Mutations in a nanobody directed against a bacterial killer suppression protein

An isoleucine on a helix of the target, a bacterial killer suppression protein, lay within reach of all three binding loops (CDRs) of the starting nanobody. All structures and effects described here were computed by modelling the complex, and none was measured.

Target sequence: MDIVFKSRKLEKLFLEEKALVRKWGPEQAEKIKLRLTQLIAAENLETLRTLPQMRAHELSGNRAGEISLDIKHPYRLLVKPDYENPPRKDDGGLDWRKITKIKILGVVDTHG

Starting nanobody: EVQLVESGGGLVQAGGSLRLSCVASGITISNDVMAWYRQPPGNERDWVATIWKGLTFYADSVKGRFTVSRDNAKNTLYLQMNSLEPEDTATYYCWDKNNKIWGQGTLVTVSS

Here is the predicted structure of the unmutated complex.
């Protein structure tokens, strides 16, 4: 898929190995890198369902329209469709087969 | 007139080293997601390595033995292959994700 970042600061953090390791340590950095390569290689969001370790799922409430991807516990990688009006199914959910562009929002601790 | 041209393939003995090059013309690759793939004889094309700005990614089978790099001044992608094994025998392809173009490939044969 085509990948962009929420900001240039986030992009520099993610795309510089030393910065990534310094921020989250080597084990978390490796998980984040694994998720980035999986996102690059995937044709669309639906491809992520074939990767059970990712546990890709849509968030609700204040984070509606965002998608959570597992990295090293307790952190998650957050992304969203990079569209003004993302493709949706008839039931109103995101149409993952039609989503080929995503924005990286950051790393968050969803448990705290 | 956009082209990726691989070179540096050949016959090498197990434990040896080889450096592949991929020269781009008609485009600038410095900001692109660039990758190496390989196709073993009679098998599907497998991902090997990816470079995105200052971040590099490797398949588990080549991690620690192969290094992907880029020379922006020469508009060239490299794959340094060390500690080669017979299982590394394949045609190696350069891929530019942003422009969606493949090179023609260069054959690497690793003998015992």

Numbering runs sequentially along each chain and follows no antibody scheme. The isoleucine, target Ile40, met the nanobody's Val33 (CDR1), Trp52 (CDR2) and Lys97 (CDR3). Nearby lay the target's N-terminal Met1, a strand carrying Asp2, Ile3 and Phe5, and helical residues including Glu11, Leu15, Lys33 and Thr37. Each step mutated the template, meaning the best nanobody so far, and was compared with it.

The first step, p.Gly54Arg in CDR2, gave a predicted loss. Gly54 had formed a backbone-to-backbone hydrogen bond with target Leu15, whereas the variant could not be placed reliably on the target. Glycine adopts backbone angles that other residues find costly, and this loop may need that freedom.

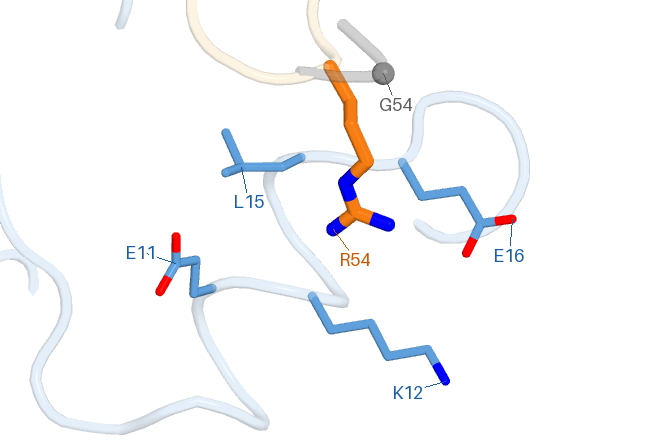
Close-up of p.Gly54Arg with target Glu11, Lys12, Leu15 and Glu16, showing the old side chain in gray, the new one in orange and target residues in blue. Dashes in these pictures mark polar contacts in a single prediction; some don't hold up in repeat predictions, and the text doesn't count them.

With p.Gly54Ile + p.Phe57Met, predicted affinity decreased sharply. Besides the Gly54 hydrogen bond, the template had Phe57 of CDR2 resting against target Lys33, Leu36 and Thr37. The variant's position was uncertain, and this step could not apportion the loss between the mutations.

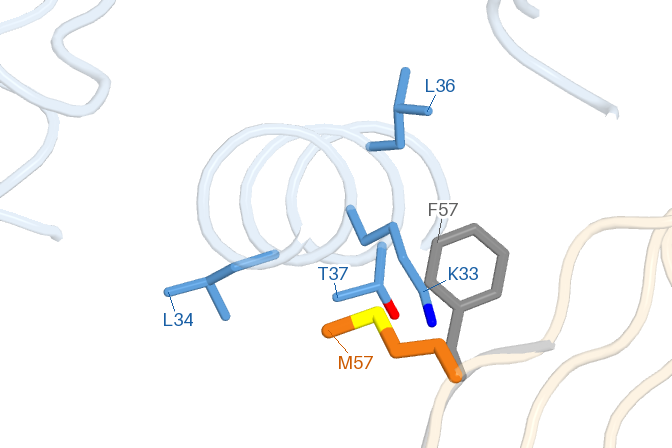
Close-up of p.Phe57Met, laid onto the template's pose, with target Lys33, Leu34, Leu36 and Thr37.

The pair p.Val33Tyr + p.Lys53Phe was predicted to be severely damaging. Val33 had touched target Ile40, while Lys53 of CDR2 had formed a salt bridge with target Glu11 and lain against Leu15. No dependable complex emerged. Crowding by tyrosine, removal of the positive charge, or both could have been responsible.

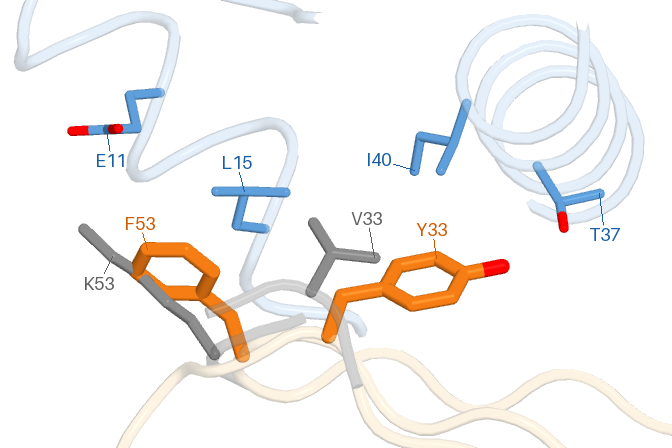
Close-up of p.Val33Tyr + p.Lys53Phe with target Glu11, Leu15, Thr37 and Ile40.

In CDR3, p.Lys97Trp produced a large predicted loss. Lys97 had hydrogen-bonded to the backbone of target Met1, formed a salt bridge with Asp2 and leaned on Ile40. Tryptophan's bulky, uncharged ring probably fitted poorly among these polar groups, although the variant had no trustworthy placement to show this.

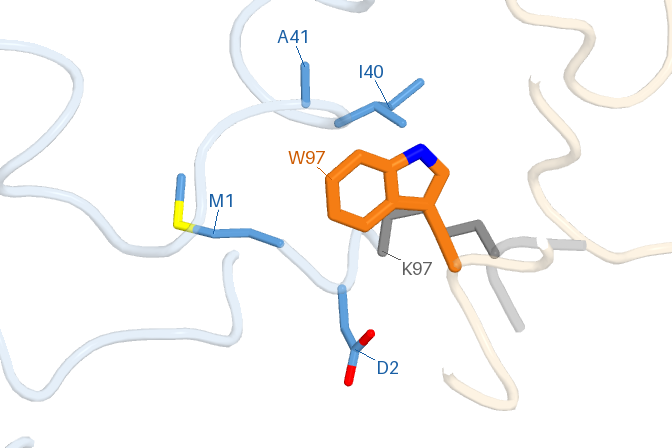
Close-up of p.Lys97Trp with target Met1, Asp2, Ile40 and Ala41.

Next, p.Lys97Tyr was predicted to impair binding greatly, and the complex was again poorly defined. Tyrosine can donate a hydrogen bond, but its hydroxyl sits at the far end of a rigid ring and may have been unable to meet the backbone of target Met1.

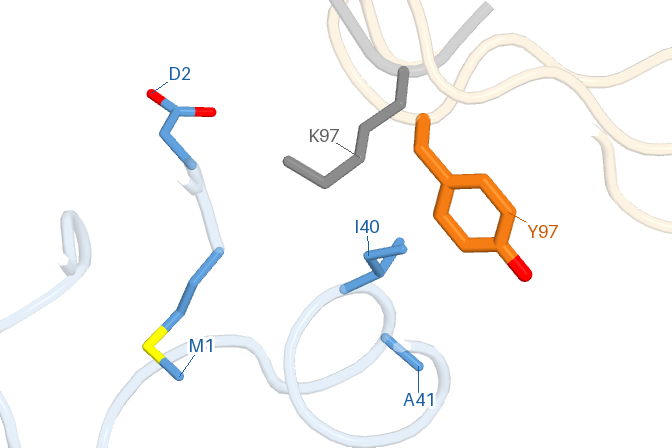
Close-up of p.Lys97Tyr with target Met1, Asp2, Ile40 and Ala41.

Predicted affinity fell steeply with p.Lys97Leu, which yielded no reliable arrangement of the two proteins. Leucine could in principle cover target Ile40, but its side chain offers nothing to Met1's backbone or to Asp2. Hydrophobic contact alone appeared insufficient here.

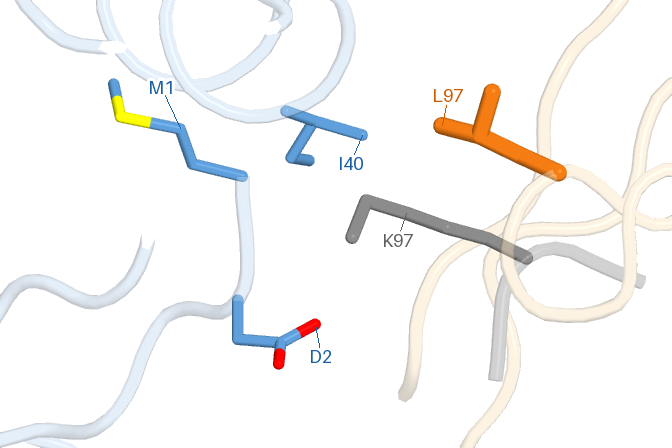
Close-up of p.Lys97Leu with target Met1, Asp2 and Ile40.

On its own, p.Gly54Ile was predicted to be highly damaging and left the docking uncertain. A residue branched next to the backbone may prevent the loop shape that lets position 54 bond to target Leu15. This mutation was thus enough to account for the loss in the second step.

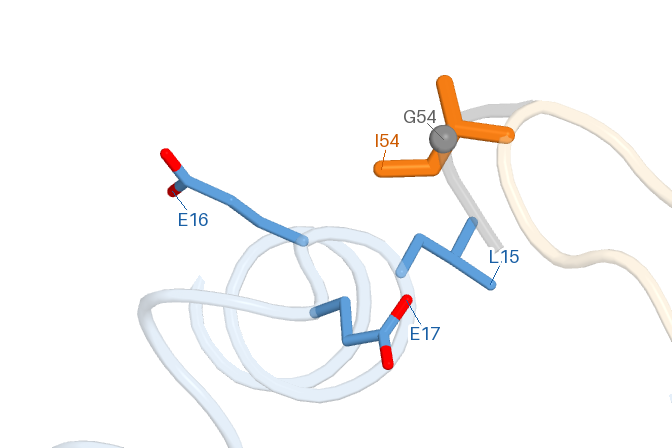
Close-up of p.Gly54Ile with target Leu15, Glu16 and Glu17.

A large predicted loss followed p.Trp52Met + p.Lys53Val. Trp52 had spanned a hydrophobic patch formed by target Ile3, Phe5, Leu15 and Ile40, and Lys53 had paired with Glu11. The variant was not convincingly docked. Methionine covers less surface than tryptophan and valine has no charge, but the two effects were not separated.

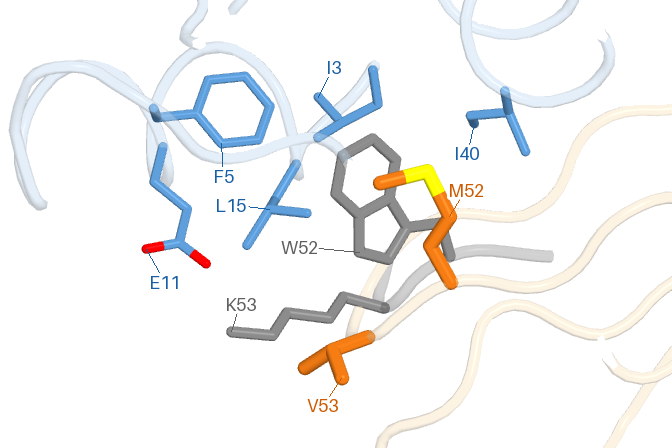
Close-up of p.Trp52Met + p.Lys53Val with target Ile3, Phe5, Glu11, Leu15 and Ile40.

The mutation p.Lys97Gly was predicted to weaken binding considerably. It removed the side chain that had reached target Met1, Asp2 and Ile40, and no clear binding mode remained. Excess bulk was therefore unlikely to be the whole explanation for the earlier losses at this position.

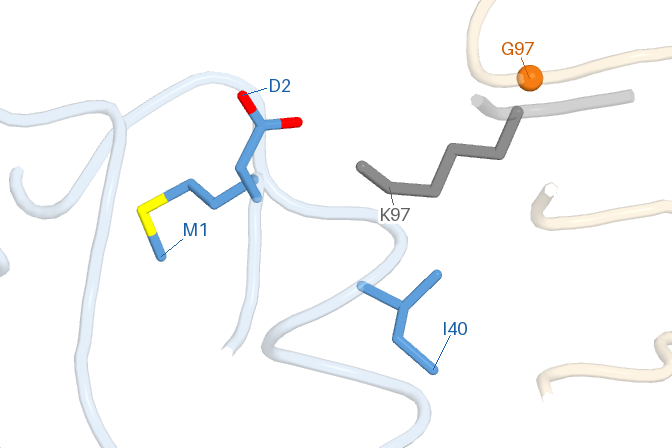
Close-up of p.Lys97Gly with target Met1, Asp2 and Ile40.

For p.Val33Leu + p.Leu55Phe, predicted affinity decreased markedly. Val33 had contacted target Ile40, and Leu55 of CDR2 had nestled among target Leu15, Glu17 and Lys33. Both replacements were hydrophobic but larger, suggesting a problem of shape at one site or both, which the uncertain model could not locate.

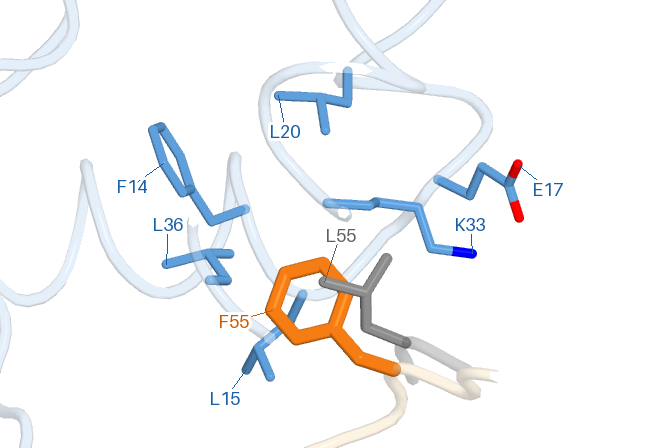
Close-up of p.Leu55Phe with target Phe14, Leu15, Glu17, Leu20, Lys33 and Leu36.

Introducing p.Lys97Met caused a large predicted loss, with no settled position for the nanobody. Methionine resembles lysine in its long, flexible chain but lacks the amino group. The comparison suggested that a polar group facing the target's N-terminus mattered more than reach alone.

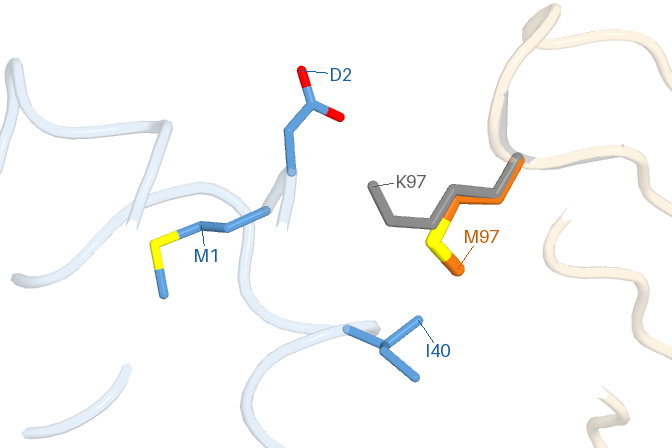
Close-up of p.Lys97Met, laid onto the template's pose, with target Met1, Asp2 and Ile40.

In CDR1, p.Val33Ile gave a predicted gain. Like valine, isoleucine lay against target Ile40. It keeps valine's branching next to the backbone and adds one carbon, which plausibly filled the space more snugly without disturbing the loop. This variant became the template.

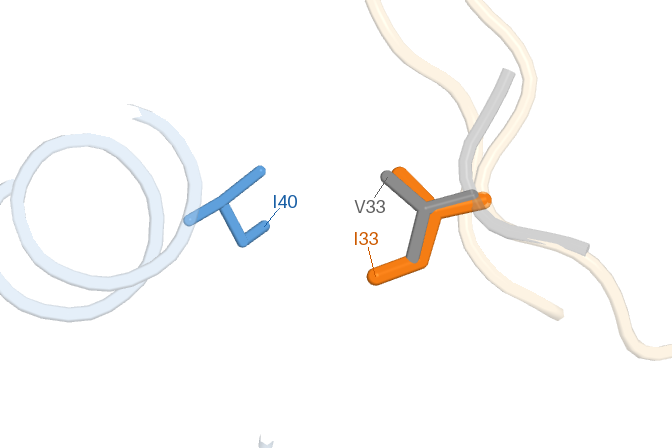
Close-up of p.Val33Ile with target Ile40.

On this background, p.Gly54Val was predicted to be very damaging. The template's Gly54 made backbone hydrogen bonds with target Leu15 and Glu17, whereas the variant could not be positioned with confidence. Valine and isoleucine both fared worse than arginine had, consistent with a loop that resists side chains here, especially those branched close to the backbone.

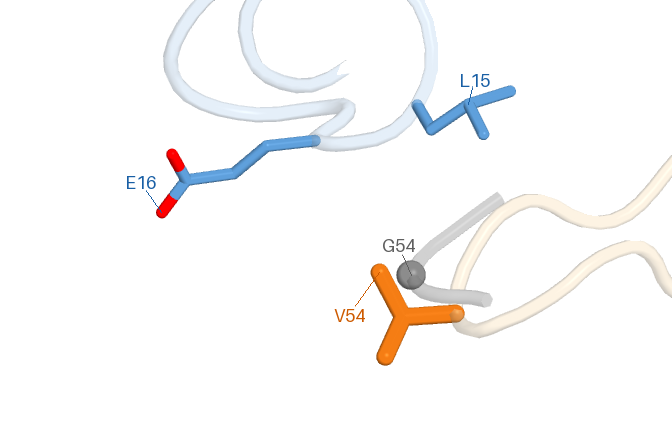
Close-up of p.Gly54Val with target Leu15 and Glu16.

Predicted affinity decreased with p.Lys53Thr. Threonine kept the contact with target Leu15 but lost the salt bridge to Glu11, and a new contact between the nanobody's Trp52 and target Leu36 did not compensate. Tested alone, this mutation supported a contribution from the charge pair.

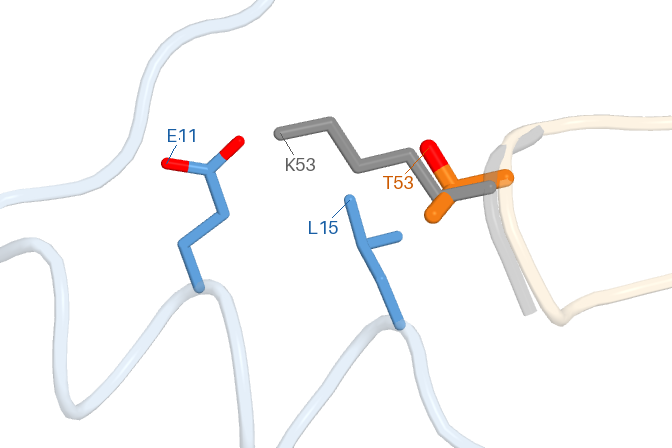
Close-up of p.Lys53Thr with target Glu11 and Leu15.

The combination p.Lys53Trp + p.Lys97Arg was predicted to impair binding severely and gave no credible complex. Tryptophan could not replace the salt bridge to target Glu11. Arginine kept a positive charge for target Asp2, though in a larger group, and its own effect remained unknown.

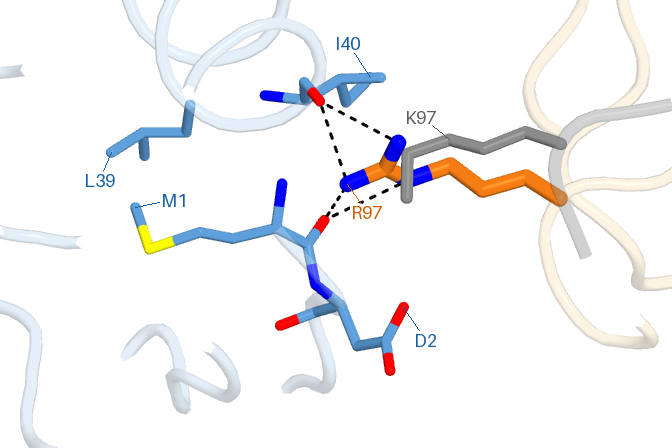
Close-up of p.Lys97Arg with target Met1, Asp2, Leu39 and Ile40.

With p.Ser30Glu + p.Lys97His, predicted affinity increased. Position 30 in CDR1 had no lasting contact with the target before or after. His97 kept the hydrogen bond to the backbone of target Met1 and the contact with Ile40, but gave up the salt bridge to Asp2, and the nanobody's Phe57 lost touch with target Thr37. A compact hydrogen-bond donor thus seemed sufficient at position 97. The contacts did not explain the gain, and neither mutation could be credited alone. Both joined the template.

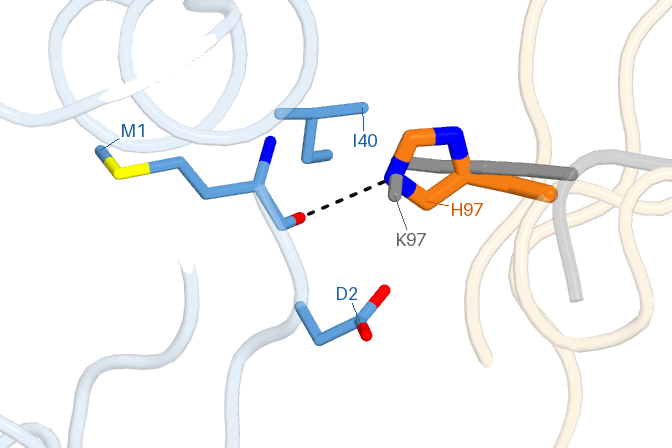
Close-up of p.Lys97His with target Met1, Asp2 and Ile40.

The next step, p.Ile33Gly, brought a large predicted loss. Glycine only grazed target Ile40, and the interface rearranged. The nanobody's Phe57 picked up target Thr37 and Ile40, and His97 reached target Ala41. However, the hydrogen bonds from Gly54 to target Leu15 and from His97 to target Met1 disappeared, as did the contact of Leu55 with target Lys33. The side chain at nanobody position 33 probably helped seat the other loops.

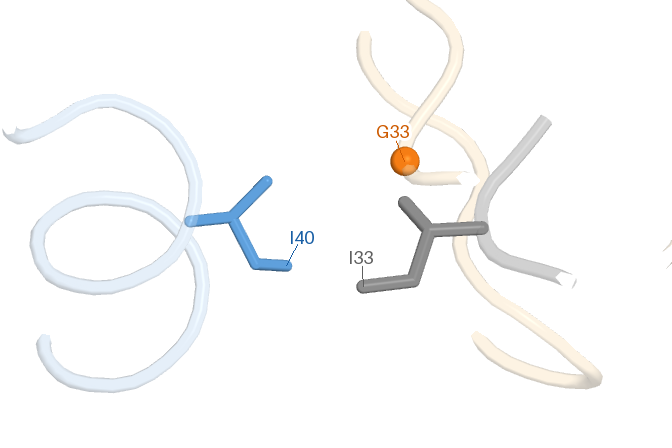
Close-up of p.Ile33Gly with target Ile40.

The pair p.Lys53Met + p.His97Leu was predicted to be strongly damaging, and the variant's orientation was unresolved. Hydrophobic side chains replaced the polar partners of both target Glu11 and the Met1 backbone. The result agreed with earlier losses at each position without showing which mattered more.

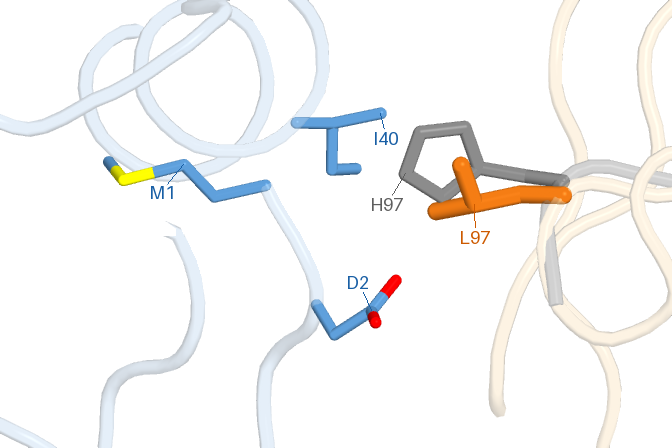
Close-up of p.His97Leu, laid onto the template's pose, with target Met1, Asp2 and Ile40.

Applied alone, p.Phe57Met was predicted to improve binding. Phenylalanine had contacted target Lys33 and Leu36, whereas methionine contacted Lys33 and Thr37. Its flexible chain may follow this helix surface better than a rigid ring. The mutation was kept, and any benefit it offered in the second step had probably been masked by p.Gly54Ile.

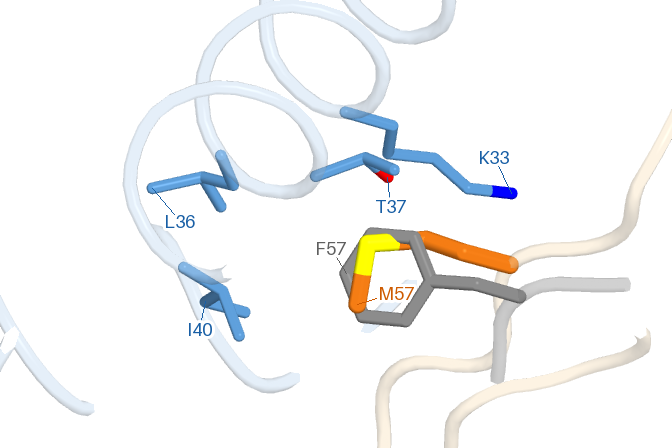
Close-up of p.Phe57Met with target Lys33, Leu36, Thr37 and Ile40.

The best nanobody overall carried p.Ser30Glu + p.Val33Ile + p.Phe57Met + p.Lys97His. It showed a large predicted gain over the starting design, with a confidently modelled interface.

Final nanobody: EVQLVESGGGLVQAGGSLRLSCVASGITIENDIMAWYRQPPGNERDWVATIWKGLTMYADSVKGRFTVSRDNAKNTLYLQMNSLEPEDTATYYCWDHNNKIWGQGTLVTVSS

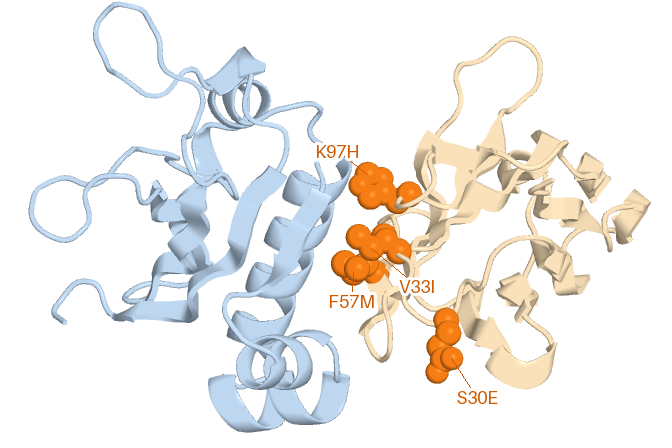
The whole final complex, with the target in pale blue, the nanobody in pale orange and the side chains that differ from the start as orange spheres.

Taken together, the predictions favored a closely fitted hydrophobic center. Target Ile40 was best matched by isoleucine at nanobody position 33. Trp52 covered target Ile3, Phe5, Leu15 and Ile40, and Leu55 lay against target Leu15, Glu17 and Lys33, although neither was mutated alone. Flexible methionine at position 57 suited the helix bearing target Lys33 and Thr37, where the final model also placed the framework residue Trp47 against Thr37 and a hydrogen bond between nanobody Thr56 and target Lys33.

Around this center, the predictions favored specific polar partners: glycine at position 54 for backbone bonding to target Leu15 and Glu17, lysine at 53 for target Glu11, and histidine or lysine at 97 to donate a hydrogen bond to the Met1 backbone. Position 97 did not have to pair with target Asp2, which formed a salt bridge with the nanobody's Lys100 in the final model. The predictions argued against adding a side chain at 54, removing the charge at 53, removing the side chain at 33, and placing glycine, purely hydrophobic residues or large aromatic rings at 97.